Tuning an antibody against an archaeal PRC-barrel protein

The target is a PRC-barrel domain-containing protein from Archaeoglobi, or possibly one domain of it: MEMICKFVVKDGKIIGESIDVFENNLIVKSGSDFIGIPLESVVEVDKERITVKDFDESLAKEVGKKWMVEKSKPVSLEELEKMGL

The starting antibody Fv, numbered sequentially along each chain: VH: DVQLQESGPSLVKPSQTLSLTCSVTGDSITSDYWSWIRKFPGNRLEYMGYVYYDGDTDYNPSLKSRISITRDTSKNQYYLDLNSVTTEDTATYYCANDYSQYWGQGTLVTVSA VL: DIVLTQSPATLSVTPGNSVSLSCRASQSIYSILHWYQQKSHESPRLLIKAANDLSSGIPSRFSGSGSGTDFTLSINSVETEDFGMYFCQQVKSDPRTFGGGTKLEIK

Predicted starting complex, target first:
């Protein structure tokens, strides 16, 4: 079942849109913010919506930040070599 | 099957308001975000804005002073009003759901004196 | 506004051959890029969501890759029905923006 490009609903309210799955988290775009909701918090997935239960909002923001770093650009071989300096 | 159909005038005079209707079947407009997108001569696409399921809107800043997107949930329709048009607003106008998975056929609107 | 630059503007291909279409963003859009196909006199059709997620009903010869600023749409063994315009769209920042398009035409 597709998990991407669906409305994410919590307590009957749309809280954002699913855009990726990352390290067992559903990445949700909420306005200009990105959060990662644990897949274990997903209660139901239907054709247009994903329903989630309560989750740790502070941790979700941290997961979103990690996702943003990972998806900004791939780590190049040159960057890896510099880190080894 | 979700279907969207644009309707409205094909010719509008400068300084007038361009008004379009999108009729939606196969889904409720209260369950998605519904948008307007236009395609200019020369194949440039511009995302104009959308209306949320709860009636809130988000507009392209370049159009913010001129655009209004509204809805009538009882008719399952949403609307575009674009004020003070110029010939630069000549385009094919599309309605679409969020993620632009379903699009209407598009309607060409010409702005000409 | 985030500018998406598509290249080439026109791509001529013989059916059966494979092609790649490029979309570059002026700043990172993570993986929040969609690909559309628009055939003559038709509305656009969503092909790829979120850089690499094939939309329902789209043939598996279409695929997408990339993240950050550089993205690619690949069509393996182009079929005659694939000719038309291809657009990328970013959904990372408002206003959402489209690329200028690539025309895929028969060689």
């Amino acid at each position: 079942m597709e998990m991407i490009c669906k409305f994410v609903v919590k307590d009957g309210k749309i809280i954002g849109e699913s855009i990726d799955v990352f390290e067992n988290n559903l990445i949700v775009k909420s306005g200009s913010d990105f959060i990662g909701i644990p897949l274990e918090s997903v209660v139901e997935v239907d054709k247009e919506r994903i329903t989630v239960k309560d989750f740790d909002e502070s941790l979700a923001k941290e997961v979103g930040k990690k996702w943003m770093v990972e998806k900004s650009k791939p780590v190049s071989l040159e960057e890896l070599e510099k880190m080894g300096l | 099957d979700v279907q969207l159909q644009e309707s409205g005038p094909s010719l509008v005079k400068p300084s007038q308001t361009l008004s379009l209707t999108c009729s939606v079947t196969g889904d409720s407009i209260t369950s998605d975000y519904w948008s307007w997108i236009r395609k200019f001569p020369g194949n440039r696409l511009e995302y104009m804005g959308y209306v949320y399921y709860d009636g809130d809107t988000d507009y392209n800043p370049s159009l913010k002073s001129r655009i209004s997107i509204t809805r009538d949930t009882s008719k399952n329709q949403y609307y575009l009003d674009l004020n003070s048009v110029t010939t630069e607003d000549t385009a094919t106008y599309y309605c679409a759901n969020d993620y632009s998975q379903y699009w209407g056929q598009g309607t060409l609107v010409t702005v000409s004196a | 506004d985030i500018v998406l630059t598509q290249s080439p503007a026109t791509l001529s291909v013989t059916p059966g051959n494979s092609v790649s279409l490029s979309c570059r963003a002026s700043q990172s859009i993570y993986s929040i890029l969609h690909w559309y196909q628009q055939k003559s006199h038709e509305s656009p059709r969503l092909l790829i969501k979120a850089a690499n997620d094939l939309s329902s009903g789209i043939p598996s010869r279409f695929s997408g890759s990339g993240s950050g600023t550089d993205f690619t749409l690949s069509i393996n063994s182009v079929e005659t029905e694939d000719f038309g315009m291809y657009f990328c769209q970013q959904v990372k920042s408002d206003p959402r923006t489209f690329g200028g398009g690539t025309k895929l035409e028969i060689k």

All structures here are predicted, and each outcome comes from comparing computed interfaces rather than from measurement.

The first round tries VL Ser28Arg, in CDR-L1, where the serine only grazes the target's Lys71 and Ser72. For predicted binding, the swap is very harmful. The variant has no reliable docked position, so its contacts are unknown. One plausible cause is the long, positive arginine arriving beside the target's positive Lys71. The starting design remains the current lead.

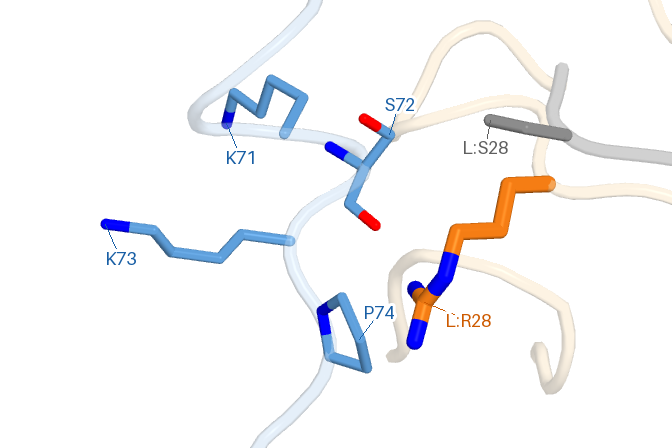
VL Ser28Arg near the target's Lys71, Ser72 and Lys73, with the old side chain in gray, the new one in orange and target residues in blue. Here and below, any dashes link polar atoms that lie close in one sampled model; the text goes by what most predictions agree on, which may be fewer bonds.

Round two makes VL Ser31Ala in the same loop, removing the hydroxyl from a serine that rests against the target's Lys71. The outcome is a large loss of predicted binding. Again the antibody cannot be placed with confidence, and the serine's modest contact does not explain so steep a drop. The swap is discarded.

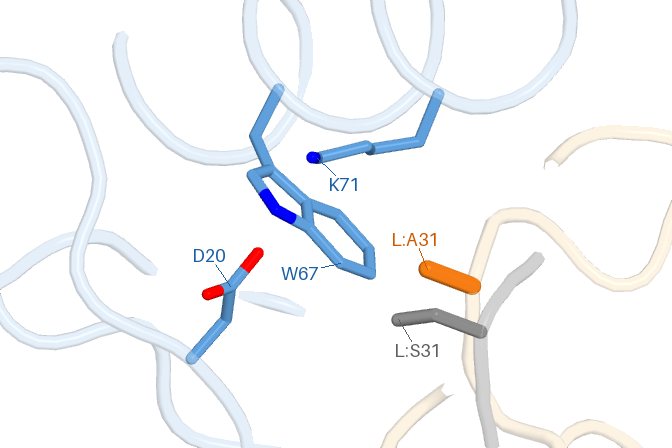
VL Ser31Ala with the target's Asp20, Trp67 and Lys71.

Next comes VL Asp53Ser, in CDR-L2. The aspartate lies against the target's Ile4 and close to Glu2, another negative residue. Introducing serine is expected to raise binding. It keeps the Ile4 contact and carries no charge, so the gain probably comes from ending the repulsion with Glu2. This variant becomes the current lead.

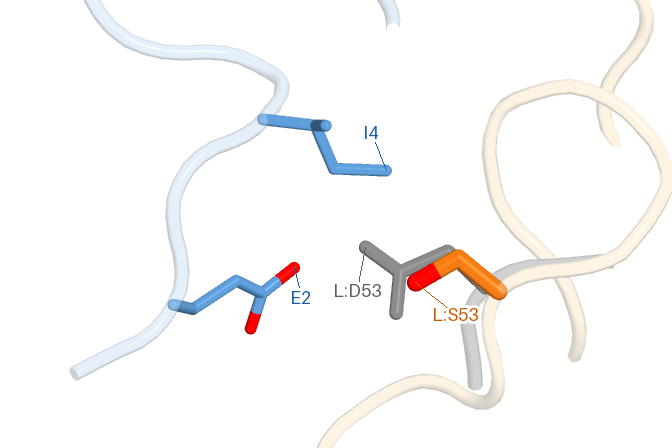
VL Asp53Ser beside the target's Glu2 and Ile4.

Round four tests VL Lys49Leu. This framework lysine forms a salt bridge with the target's Glu2 and presses against Cys5. Set against the current lead, the variant is predicted to be a much weaker binder, with no trustworthy binding arrangement. Leucine can offer a greasy surface but cannot pair with a glutamate, which suggests that the charge matters here. The lysine stays.

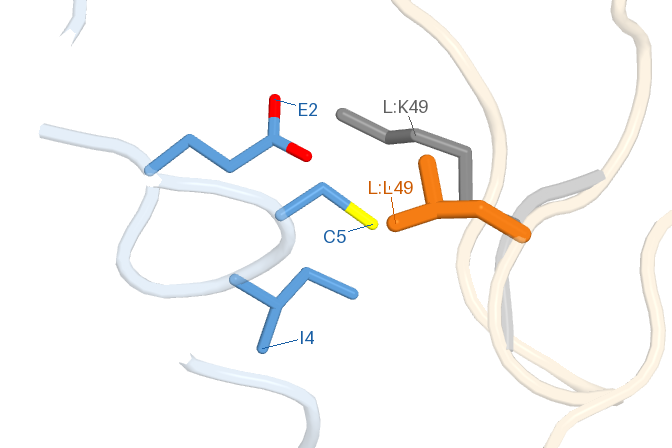
VL Lys49Leu, laid onto the earlier design's pose, with the target's Glu2, Ile4 and Cys5.

Round five turns to VL Tyr30Leu. This CDR-L1 tyrosine nestles among the target's Phe34, on a strand, and Trp67, Met68 and Lys71, on a helix. Taken on its own, the swap appears to strongly disfavor binding in the prediction. No dependable complex emerges. Leucine is hydrophobic too, so the patch may need something more specific, such as tyrosine's flat ring and reach. The current lead is unchanged.

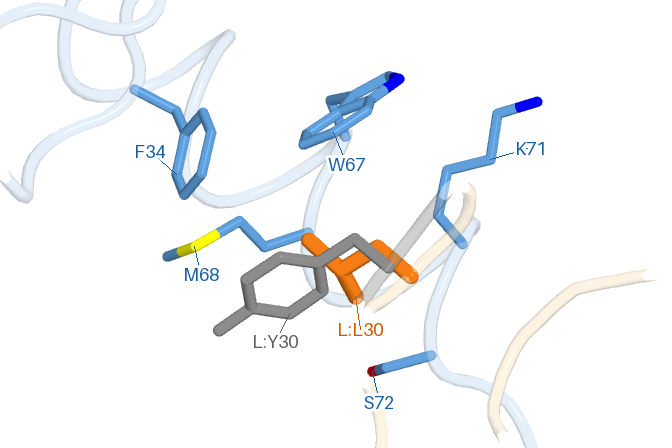
VL Tyr30Leu with the target's Phe34, Trp67, Met68 and Lys71.

Round six moves to CDR-H3 with VH Tyr102Ser, replacing a residue that has no consistent contact with the target. For modelled binding, this is harmful. The serine makes no lasting contact either, so the interface gives no direct explanation. Perhaps the ring helps support its own loop. The tyrosine is retained.

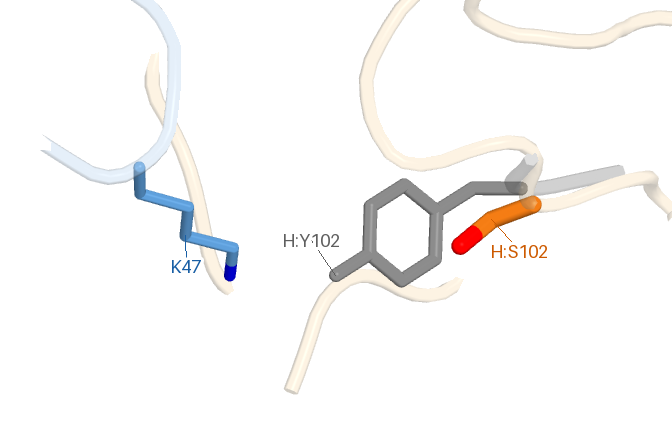
VH Tyr102Ser with the target's Lys47.

Round seven brings VH Tyr33Arg, in CDR-H1. In the current lead, this tyrosine leans on the target's Phe7 and hydrogen-bonds to Glu17. The outcome is a gain in predicted binding. Arginine gives up the Phe7 contact and forms a salt bridge with Glu17. Elsewhere, VL Lys92 gains a backbone hydrogen bond to the target's Lys29, while VH Tyr99 stops pressing against Glu17. The charge pair is the likely benefit, especially as the negative VH Asp98 also sits near that glutamate. The swap is carried forward.

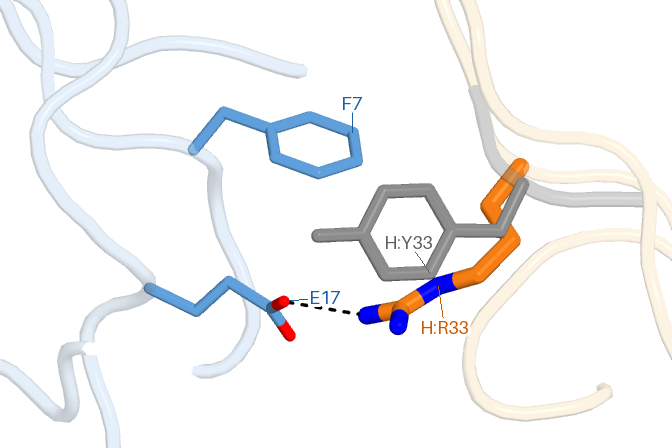
VH Tyr33Arg with the target's Phe7 and Glu17.

In round eight the swap is VL Val91Thr, at a CDR-L3 position that just brushes the target's Lys29. Introducing it is predicted to raise binding. Threonine, similar in shape but more polar, touches Lys29 just as lightly. The changes lie elsewhere: VH Tyr99 settles back against the target's Glu17, VL Ser53 rests on Ile4 again, and VL Ile32 loses its contact with Ile19. The effect may be an indirect adjustment of fit, since the threonine's own contacts do not account for it. It joins the current lead.

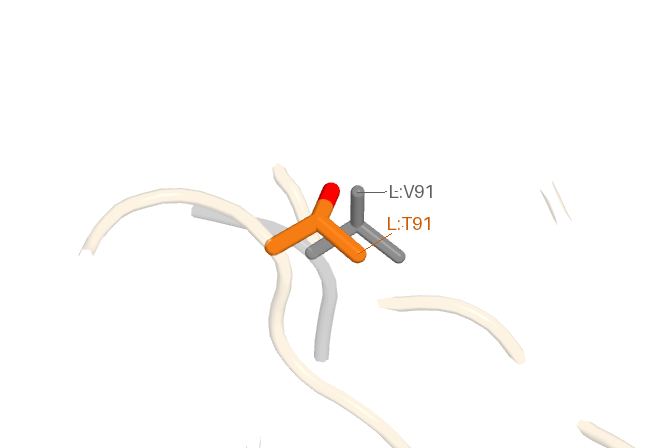
VL Val91Thr, with no target residue close enough to be drawn.

Round nine tries VL Tyr30Gln, at the tyrosine lying against the target's Phe34, Trp67, Met68 and Lys71. Compared with the current lead, the variant is a far weaker binder in the prediction, and its placement on the target is uncertain. A flexible, polar amide is probably a poor substitute for a ring on this largely hydrophobic surface. The swap is dropped.

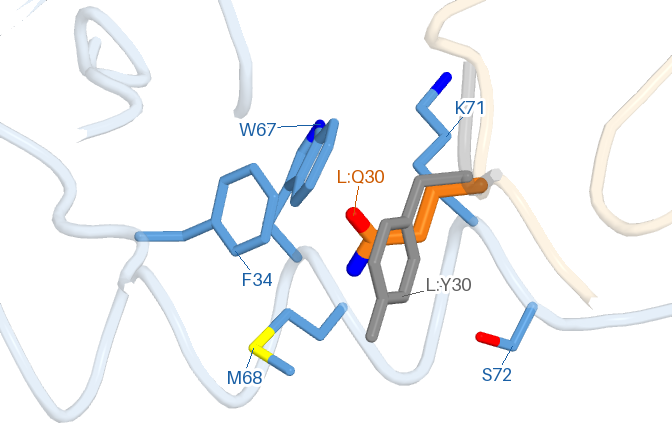
VL Tyr30Gln, laid onto the earlier design's pose, with the target's Phe34, Trp67, Met68 and Lys71.

Round ten makes VL Ser53Tyr, where the serine touches the target's Ile4. On its own, the swap appears to favor predicted binding. Tyrosine keeps Ile4, extends to lie against Asp20, and hydrogen-bonds to both Asp20 and the backbone of Val21. VL Ile32 also regains the target's Ile19, though VL Ser28 loses a hydrogen bond to Ser72. Like serine, tyrosine avoids a negative charge near Glu2, and its longer reach probably adds a hold on the nearby strand. This is the new current lead.

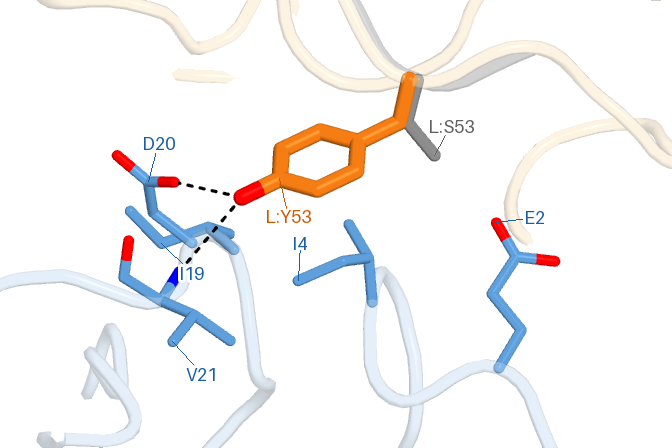
VL Ser53Tyr with the target's Glu2, Ile4, Asp20 and Val21.

Round eleven repeats VL Ser31Ala on this updated background, where the serine only skims the target's Asp20, Trp67 and Lys71. For predicted binding, the swap is inconsequential. Alanine stays in light contact with Trp67 and Lys71. The contrast with round two suggests that the hydroxyl is not essential in itself, and that the improved interface may tolerate a change the starting one could not. The current lead keeps its serine.

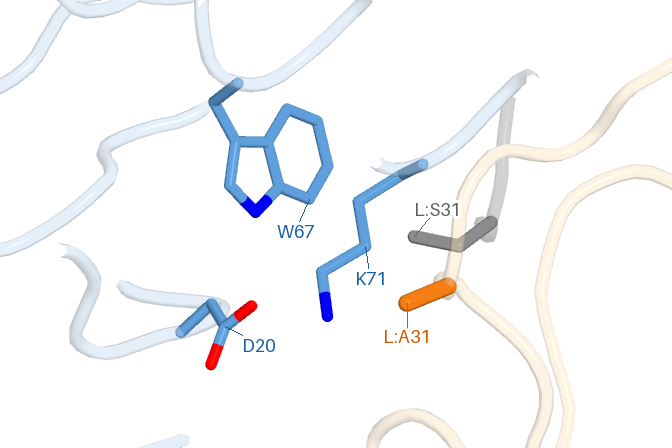
VL Ser31Ala with the target's Asp20, Trp67 and Lys71.

Round twelve tests VL Tyr30Trp, putting a larger ring where tyrosine meets the target's Phe34, Trp67, Met68 and Lys71. The outcome is a large loss of computed binding. The antibody shifts on the target, the tryptophan ends up against Met3, and VL Ile32 comes away from Ile19. Being aromatic is apparently not enough, and the bulkier ring may not fit the original site. It is not kept.

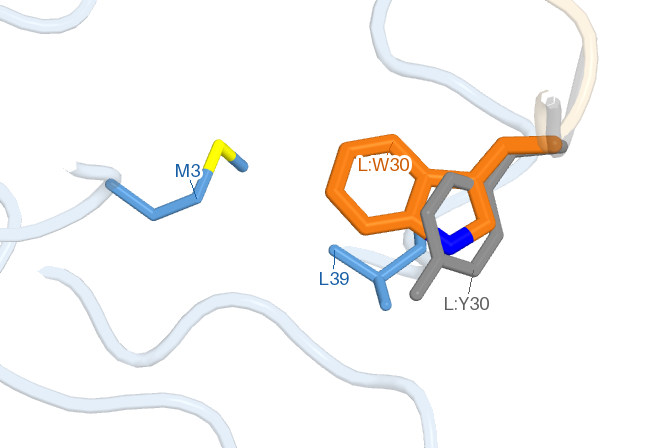
VL Tyr30Trp, with the old binder laid onto the new pose, near the target's Met3 and Leu39.

Round thirteen tries VL Tyr30Val, a small, branched side chain in place of that same ring. Introducing it is expected to lower binding, though less sharply than the other swaps here. Valine still touches the target's Trp67, Met68 and Lys71 but no longer reaches Phe34, which probably costs it. Why it suffers less than leucine is unclear, as the two were tried on different backgrounds. The tyrosine stays.

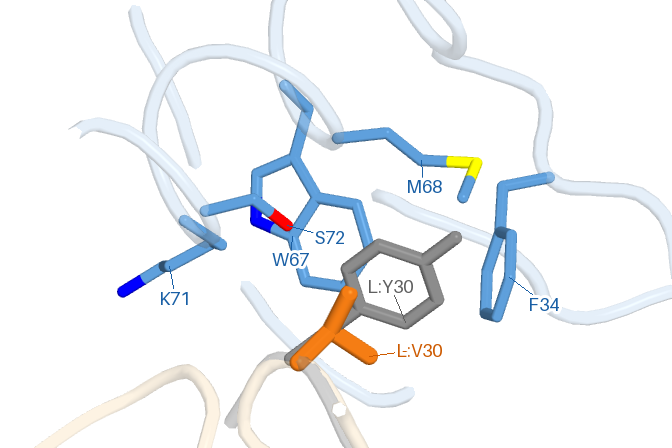
VL Tyr30Val with the target's Phe34, Trp67, Met68 and Lys71.

Round fourteen makes VL Ser31Gln, lengthening the residue that lightly touches the target's Asp20, Trp67 and Lys71. Set against the current lead, the variant is predicted to be a roughly equivalent binder. Glutamine sits more snugly against those residues and hydrogen-bonds to the backbone of Ile19. The cost of immobilizing and desolvating a flexible, polar side chain may cancel those gains. The current lead stands.

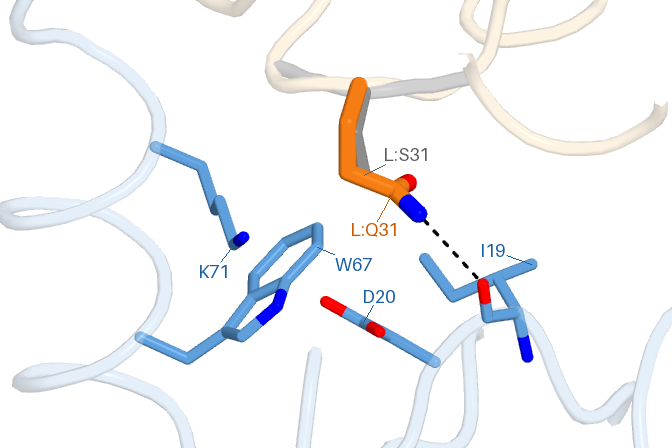
VL Ser31Gln with the target's Ile19, Asp20, Trp67 and Lys71.

Round fifteen tries VH Ser31Asn, in CDR-H1, where the serine's backbone hydrogen-bonds to the target's Arg49. By itself, the swap appears binding-neutral in the prediction. Asparagine keeps the same bond, as one might expect for an interaction that does not use the side chain. The swap is not adopted.

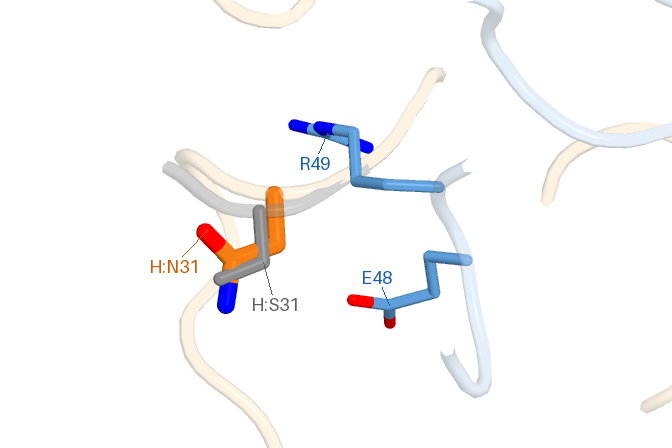
VH Ser31Asn with the target's Glu48 and Arg49.

The best design overall is the one from round ten, carrying VH Tyr33Arg, VL Asp53Tyr (by way of serine) and VL Val91Thr. It is predicted to bind far better than the starting antibody, with a confidently modelled interface.

Its sequence: VH: DVQLQESGPSLVKPSQTLSLTCSVTGDSITSDRWSWIRKFPGNRLEYMGYVYYDGDTDYNPSLKSRISITRDTSKNQYYLDLNSVTTEDTATYYCANDYSQYWGQGTLVTVSA VL: DIVLTQSPATLSVTPGNSVSLSCRASQSIYSILHWYQQKSHESPRLLIKAANYLSSGIPSRFSGSGSGTDFTLSINSVETEDFGMYFCQQTKSDPRTFGGGTKLEIK

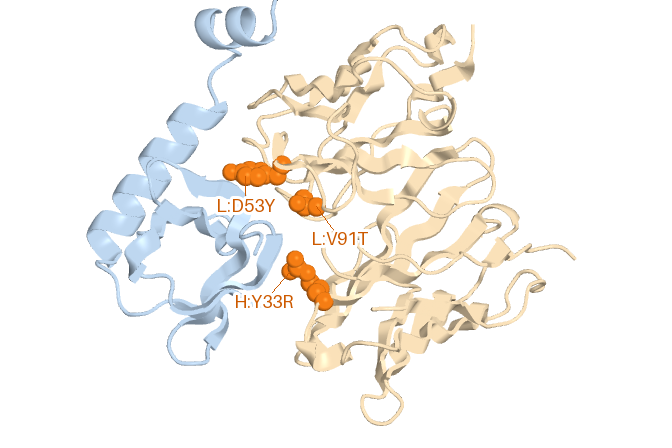
The final complex, with the target in pale blue, the binder in pale orange and the side chains that differ from the start as orange spheres.

The predictions favor a binder that meets this target's glutamates with positive charge: arginine at VH 33 for Glu17, and lysine at VL 49 for Glu2. At VL 53 they favor an uncharged residue, with tyrosine the best tried, spanning the target's Ile4, Asp20 and Val21. The patch of Phe34, Trp67, Met68 and Lys71 prefers tyrosine at VL 30 over every alternative tested. VL Ile32 and VH Tyr53 add hydrophobic contact and VH Tyr99 hydrogen-bonds to Glu17, though these were never varied.

Threonine at VL 91 and tyrosine at VH 102 are also favored, despite little or no direct contact. VH 31 accepts asparagine, and VL 31 accepts alanine or glutamine once the other improvements are in place. The predictions argue against negative charge near the target's Glu2, arginine at VL 28 beside its Lys71, giving up the VL Lys49 salt bridge, and either shrinking or enlarging VL Tyr30.